# Tuning a Minibinder Against a Putative Pre-16S rRNA Nuclease

How does a small protein hold on to a surface that is both charged and greasy? On the putative pre-16S rRNA nuclease of a Myxococcales bacterium, the site combines an arginine-rich helix with a neighbouring strand and loops bearing acidic, aliphatic and aromatic side chains. Each group that a binder covers gives up water and needs a suitable partner in return.

Target sequence: MTRYLAVDLGARKTGLAWCGATHLVEALDVVPTAQLSQAIRRWVTDLEIDILVYGLPLRAGKLAGAAKKVRREARLMAAQFELPVEFVDETGTTDEAMQRPGSKGLDARAAALILQRYLDQGPWRPERKTDG

The starting binder has 78 residues: MSAERYADAVERIEEEILEVVRRRYPEYADAIVRMEGDRANVMLIKSSGERIPMEELPEELQRELRRIIERVMREASQ

In silico complex, binder last:
Amino acid sequence: MTRYLAVDLGARKTGLAWCGATHLVEALDVVPTAQLSQAIRRWVTDLEIDILVYGLPLRAGKLAGAAKKVRREARLMAAQFELPVEFVDETGTTDEAMQRPGSKGLDARAAALILQRYLDQGPWRPERKTDG
Amino acid sequence: MSAERYADAVERIEEEILEVVRRRYPEYADAIVRMEGDRANVMLIKSSGERIPMEELPEELQRELRRIIERVMREASQ
């Protein structure tokens, strides 16, 4: 029953979403990025998170210097909490979140879409489920 | 190993893998490495945005990439 915390890393504000064993993705919060480490510590403990999932700003036809920077920040954060980290292309998730506003802030709803995309697609394709 | 040395090592692996892969397949634009214990999972990204796991590359190329990973991680651990 893997539990995921999704991170939509921004320069000033960071959106958070999570999913437990039910695979129901929920937007969680928007926090100042300067407070992200403390927020992650709290949510990892309270929600028993097993894996961090970061959105990457990947754009078709461009080299992803911004994505490399996000990967570095994610790896530093994951190492501090001794958690694995997964990555997902976040292209379009902010625009999609804007089209369907909810009760949570925009960045948290974008993080939820990032996590939903991860659950739907998987960043790697190691699963071989011919029967199970 | 410190978090910074680890991040530096993984970034170096991504760069070296991409350079090797692009010699044969210039359509690749990025390589993303995730370390899972002793294993490394590699996802290659085409300029189109399409994602291809390393396991879809020819086996000889996969072996070359694994040698890169092993060397860089060993150097980072010294």

All structures and binding effects here are computed, and none is measured. Each step mutates the reference, meaning the best design so far, and is compared with it.

## Step 1: E4K, E14D, R34N

As a result of E4K, E14D and R34N, much predicted affinity is lost. In the reference, binder Glu4 pairs with target Arg72, Glu14 with target Arg71 and Arg75, and Arg34 with target Glu86. Reversing one charge, shortening another and removing the last could disturb all these salt bridges, but the variant cannot be placed reliably, so no single mutation can be blamed.

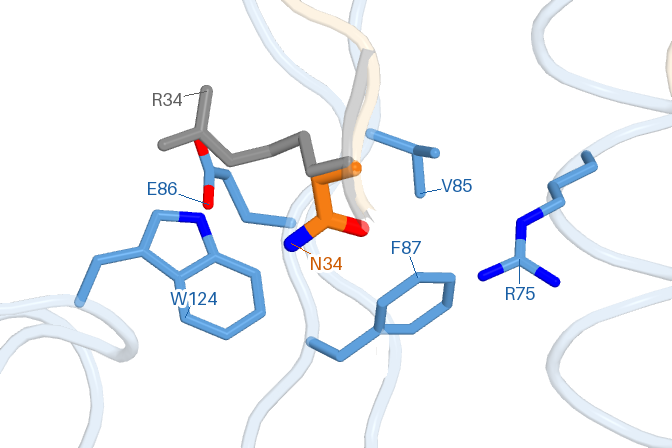
R34N overlaid on the reference pose near target Glu86 and Trp124, with the old side chain gray, the new one orange and target residues blue. Dashes in these pictures mark polar contacts in a single prediction; the text goes by what most predictions agree on, which may be fewer bonds.

## Step 2: Y25F, M43K

In the calculations, Y25F with M43K appears to compromise binding. Binder position 25 stays clear of the target in both forms. Met43 rests against target Trp124, whereas Lys43 finds no lasting partner. Methionine's flexible, nonpolar chain suits an aromatic ring, making that lost contact a plausible cause.

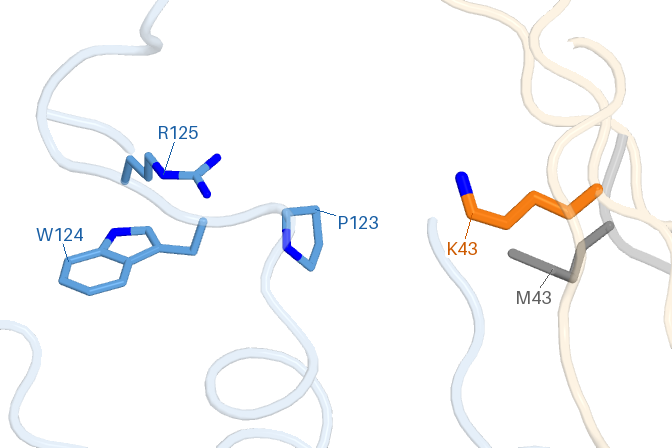
M43K beside target Pro123, Trp124 and Arg125.

## Step 3: I32Y

Versus the reference, the I32Y variant is probably the weaker binder. Like isoleucine, the tyrosine lies against target Arg71, Phe87 and Trp124, and binder Ala31 even gains a backbone hydrogen bond to Arg71. The contacts do not explain the loss; perhaps the larger ring fits less comfortably.

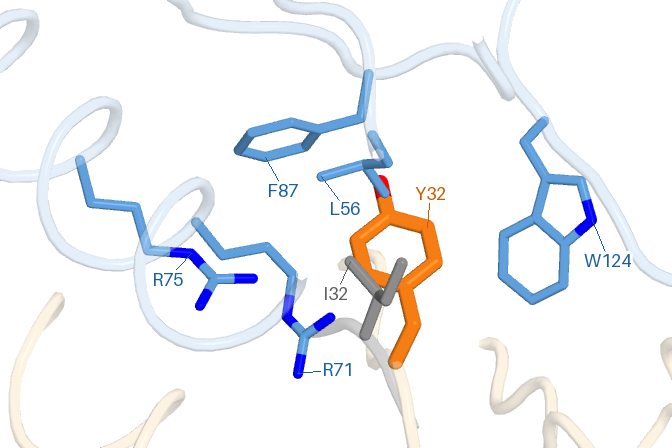
I32Y among target Arg71, Phe87 and Trp124.

## Step 4: E4K, E14R, D30E

Evaluating E4K, E14R and D30E together suggests far poorer binding. No dependable complex emerges. Binder Glu4 and Glu14 become cations where they faced target arginines, while Asp30, paired with target Arg71, grows longer. Repulsion is a reasonable suspect, though the effects cannot be separated.

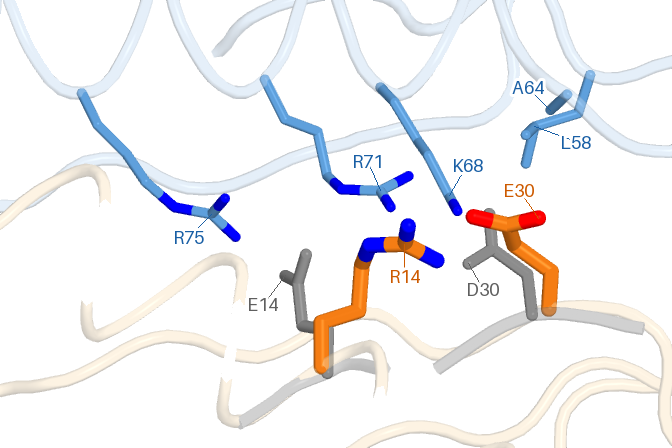
E14R and D30E overlaid on the reference pose near target Lys68, Arg71 and Arg75.

## Step 5: I45V

The I45V variant is predicted to engage the target about as strongly as the reference does. Neither side chain, on the binder's second strand, makes lasting contact with the target. Binder Ala31 picks up a backbone hydrogen bond to target Arg71, without evident benefit. The starting design remains the reference.

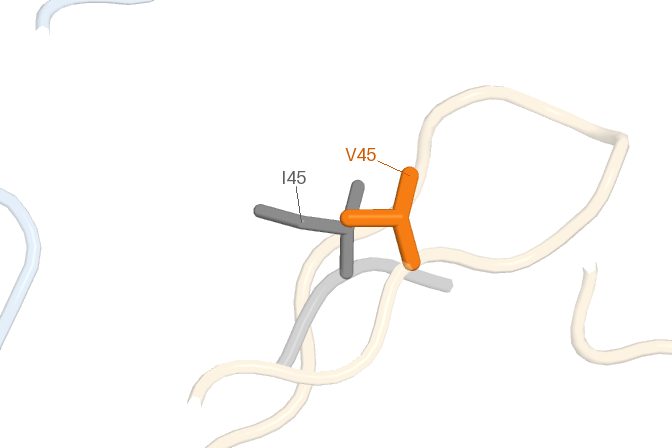
I45V, with no target residue near enough to draw.

## Step 6: V10E, I32Y

With V10E and I32Y, predicted affinity falls steeply. Binder Val10 normally leans on target Arg75, and the variant's position is uncertain. Since I32Y alone costs less, V10E seems to add damage. An acid near an arginine is not automatically helpful: this spot may need a nonpolar group against the arginine's hydrocarbon stem.

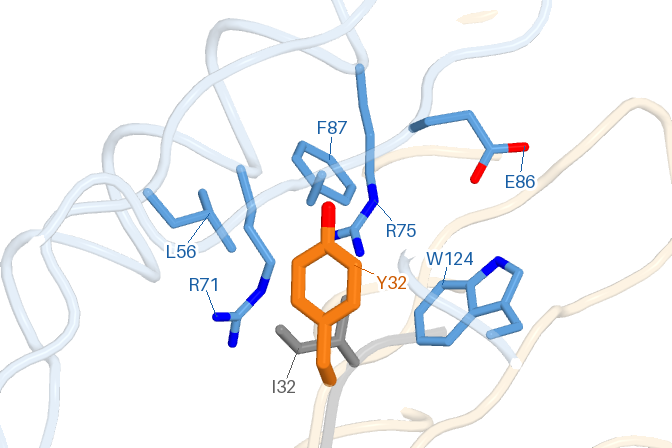
I32Y overlaid on the reference pose near target Arg71, Phe87 and Trp124.

## Step 7: E14M, R34E

E14M with R34E appears, in the model, to compromise binding severely. Methionine cannot replace binder Glu14's salt bridges to target Arg71 and Arg75, and Glu34 would confront target Glu86 with its own charge. Either could explain why no convincing arrangement is found.

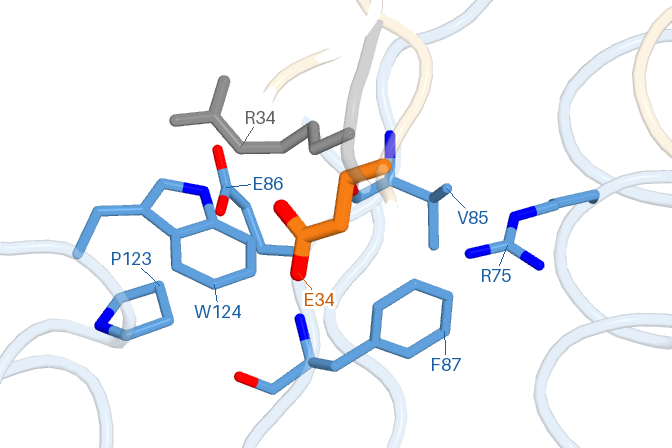
R34E overlaid on the reference pose near target Glu86 and Trp124.

## Step 8: E4R, V33L, R51M

Against the reference, the variant with E4R, V33L and R51M is probably the stronger binder. Binder position 4 gives up its salt bridge to target Arg72 and only brushes target Leu76. Leu33 keeps the backbone hydrogen bond to target Arg75. Position 51 leaves target Asp89 and grazes Leu58 and Trp124, nonpolar neighbours that may suit methionine. Binder Arg34 fits less closely against target Glu86 but keeps its salt bridge.

The credit cannot be divided, but Glu4 is evidently dispensable here, so E4K need not have caused the earlier losses. All three mutations enter the reference.

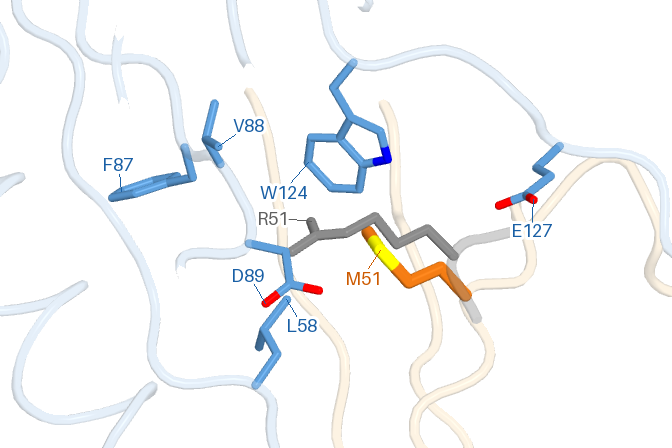
R51M near target Leu58, Asp89 and Trp124.

## Step 9: D30W, L33E, R34L

Modelling D30W, L33E and R34L points to much poorer binding. The binder's first strand loses the charges that pair Asp30 with target Arg71 and Arg34 with target Glu86. It also gains an acid at position 33, whose backbone bonds to target Arg75. With no trustworthy complex, their separate costs remain unknown.

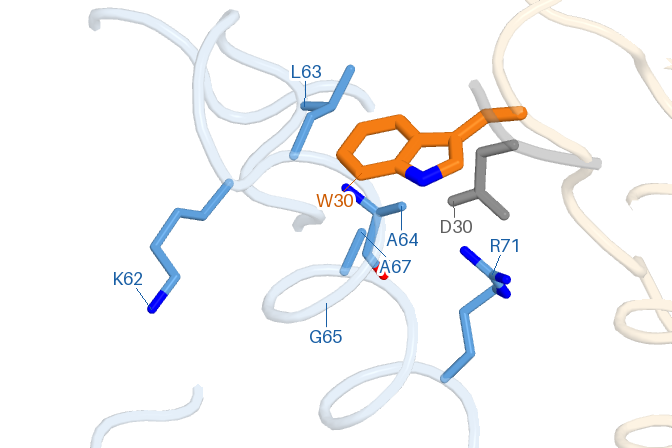
D30W overlaid on the reference pose near target Ala64, Ala67 and Arg71.

## Step 10: E11R

The E11R variant is expected to engage the target far less strongly than the reference does. Binder Glu11 lies along target Arg72 and forms a salt bridge with it. Arginine would turn that attraction into repulsion, which probably explains why this mutation alone leaves the binder without a well-defined position.

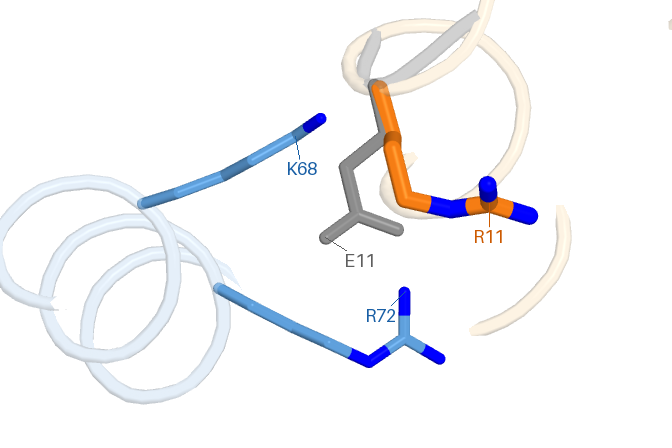
E11R overlaid on the reference pose near target Lys68 and Arg72.

## Step 11: I45V

As a result of I45V, predicted affinity is gained. Binder Val45 now lightly meets target Leu58, where Ile45 had no lasting contact, although binder Arg4 also comes near the like-charged target Arg72. These small shifts hardly explain the gain. The same mutation was neutral in step 5, so its value may depend on the changes from step 8. Val45 joins the reference.

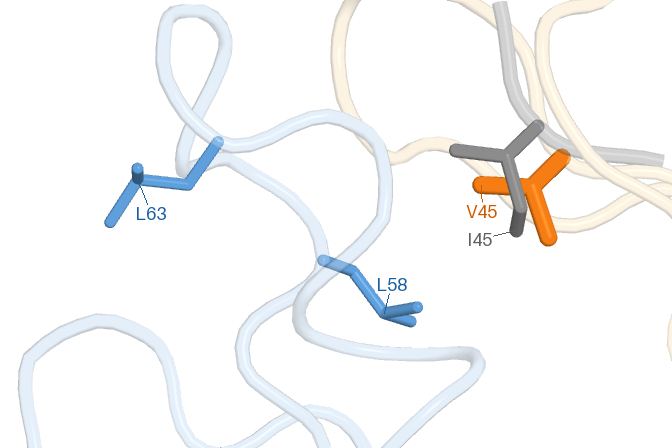
I45V near target Leu58 and Leu63.

## Step 12: M35N

Computationally, M35N appears to compromise binding badly. Binder Met35 has no regular target partner, yet its replacement leaves the complex unresolved. Interface contacts offer no explanation. Methionine may support the binder's own fold, a job for which small, polar asparagine is poorly suited.

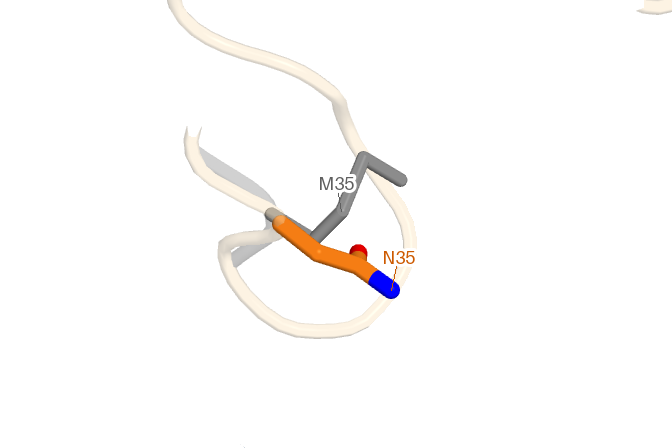
M35N overlaid on the reference pose, with no target residue near enough to draw.

## Step 13: R34K, G49A

Compared with the reference, the variant with R34K and G49A is probably a much weaker binder. Its placement is unreliable. Lysine keeps the charge of binder Arg34 but lacks the flat guanidinium group, which may matter beside target Glu86 and Trp124. Alternatively, a methyl at binder Gly49, which skims target Leu58, Arg59 and Asp89, may crowd the site or strain the backbone.

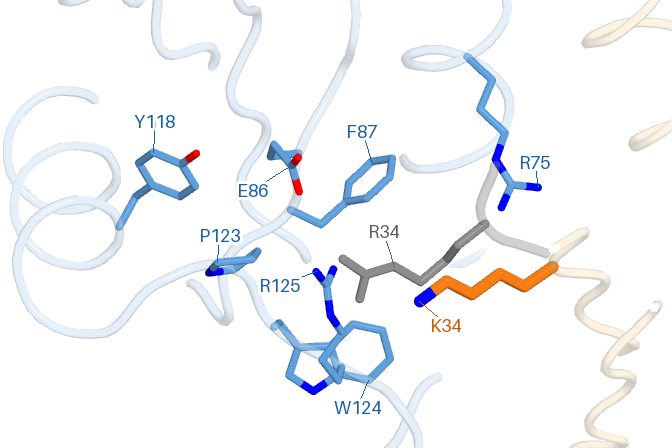
R34K near target Glu86, Pro123 and Trp124.

## Step 14: A3V, R4Q, M43K

Assessing A3V, R4Q and M43K suggests far poorer binding. Yet binder Val3 sits more firmly against target Leu76 and Ala79, Gln4 removes a like-charge encounter with target Arg72, and Lys43 keeps contact with target Trp124 while hydrogen-bonding to the target's Pro123 backbone. Binder Glu36 does approach target Glu86, and partly burying lysine may be costly, but the contacts do not clearly account for so large a loss.

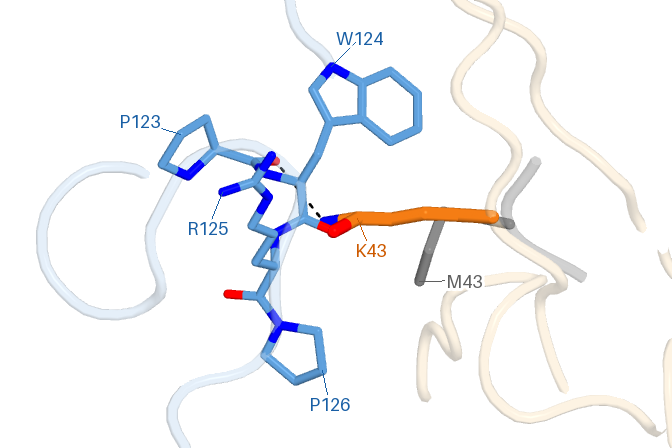
M43K near target Pro123, Trp124 and Arg125.

## Step 15: E11T, E36P, V45S

The variant with E11T, E36P and V45S is modelled as engaging the target far less strongly than the reference does. No credible binding geometry results. Threonine cannot keep binder Glu11's salt bridge to target Arg72. Proline may distort the strand where Glu36 grazes target Trp124, and serine offers target Leu58 less nonpolar surface than Val45 does.

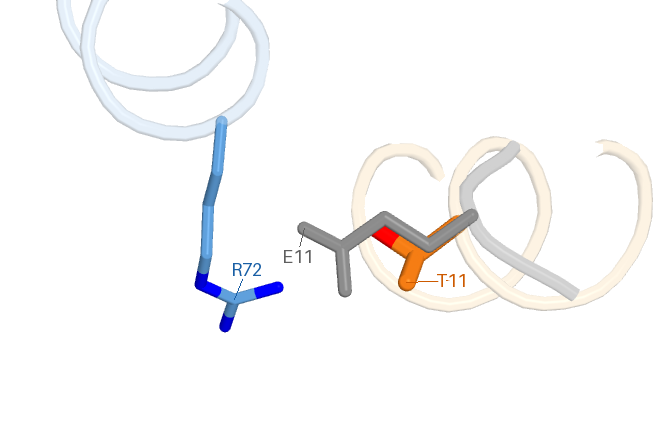
E11T overlaid on the reference pose near target Arg72.

## Step 16: E56Q

With E56Q, predicted affinity is essentially neither gained nor lost. This binder loop position has no persistent target contact in either form, so its charge seems to matter little. The reference keeps Glu56.

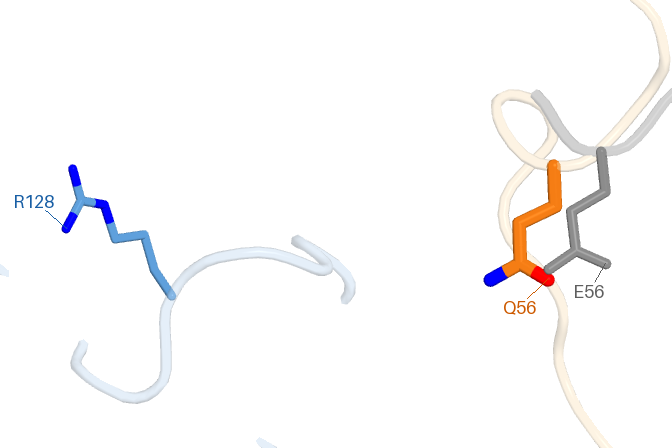
E56Q with target Arg128.

## Step 17: A7V, V42I

By the calculations, A7V with V42I appears to boost binding. Binder Ala7 touches target Leu76, whereas Val7 reaches Arg72 and Arg75 as well, plausibly filling space between the leucine and the arginine stems. Binder position 42 loses its faint contact with target Trp124. Valine offers the more visible explanation, but neither mutation is tested alone. Both are carried forward.

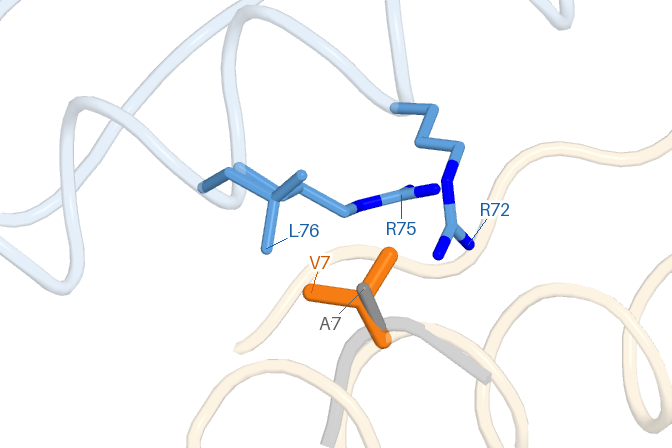
A7V among target Arg72, Arg75 and Leu76.

## Step 18: E14M, N41K, M43K

Versus the reference, the variant with E14M, N41K and M43K is probably a far weaker binder. It settles into a different pose. Binder position 14 trades salt bridges with target Arg71 and Arg75 for contact with target His23. Positions 41 and 43 both leave target Trp124, and Lys43 hydrogen-bonds to the target's Asp120 backbone. The new contacts apparently fail to repay those lost.

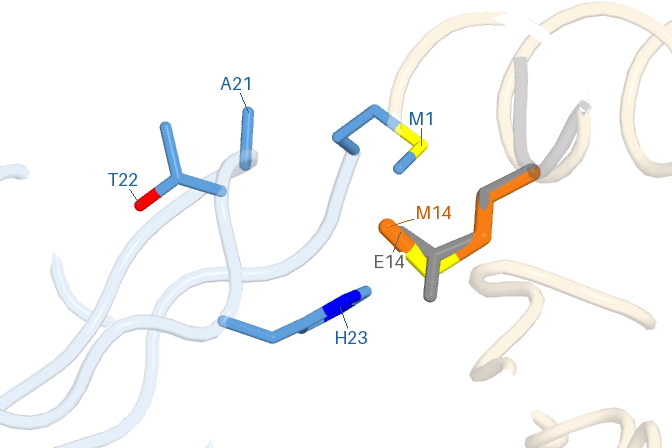
E14M near target Thr22 and His23, with the old binder overlaid on the new pose.

## What the predictions favor

The best design comes from step 17 and carries E4R, A7V, V33L, V42I, I45V and R51M. It is predicted to bind far better than the start, with a confidently modelled interface.

Final sequence: MSARRYVDAVERIEEEILEVVRRRYPEYADAILRMEGDRANIMLVKSSGEMIPMEELPEELQRELRRIIERVMREASQ

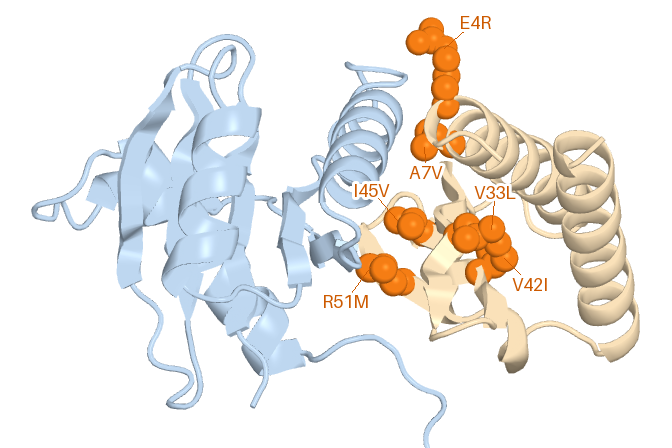
The final complex, with the target pale blue, the binder pale orange and side chains that differ from the start as orange spheres.

The predictions favor acids facing the target's arginine-rich helix: binder Asp8 and Glu11 for Arg72, Glu14 for Arg71 and Arg75, and Asp30 for Arg71. Binder Arg34 supplies the opposite charge for target Glu86. Only Glu11 is tested alone among these, and the acid at position 4 can be spared.

Around those pairs, the models prefer moderately sized nonpolar side chains. Binder Val7, Val10 and Ile32 cover the target arginines, with Val7 also reaching Leu76, while the backbone of Leu33 bonds to Arg75. Binder Met43 and Pro53 meet target Trp124, and Val45 meets target Leu58.

The predictions argue against arginine at binder position 11, tyrosine at 32 and asparagine at 35, even though that last position lies outside the interface. Less directly, they discourage an acid at 10, lysine at 43, and replacing Glu14 or Arg34, even with a residue of the same charge.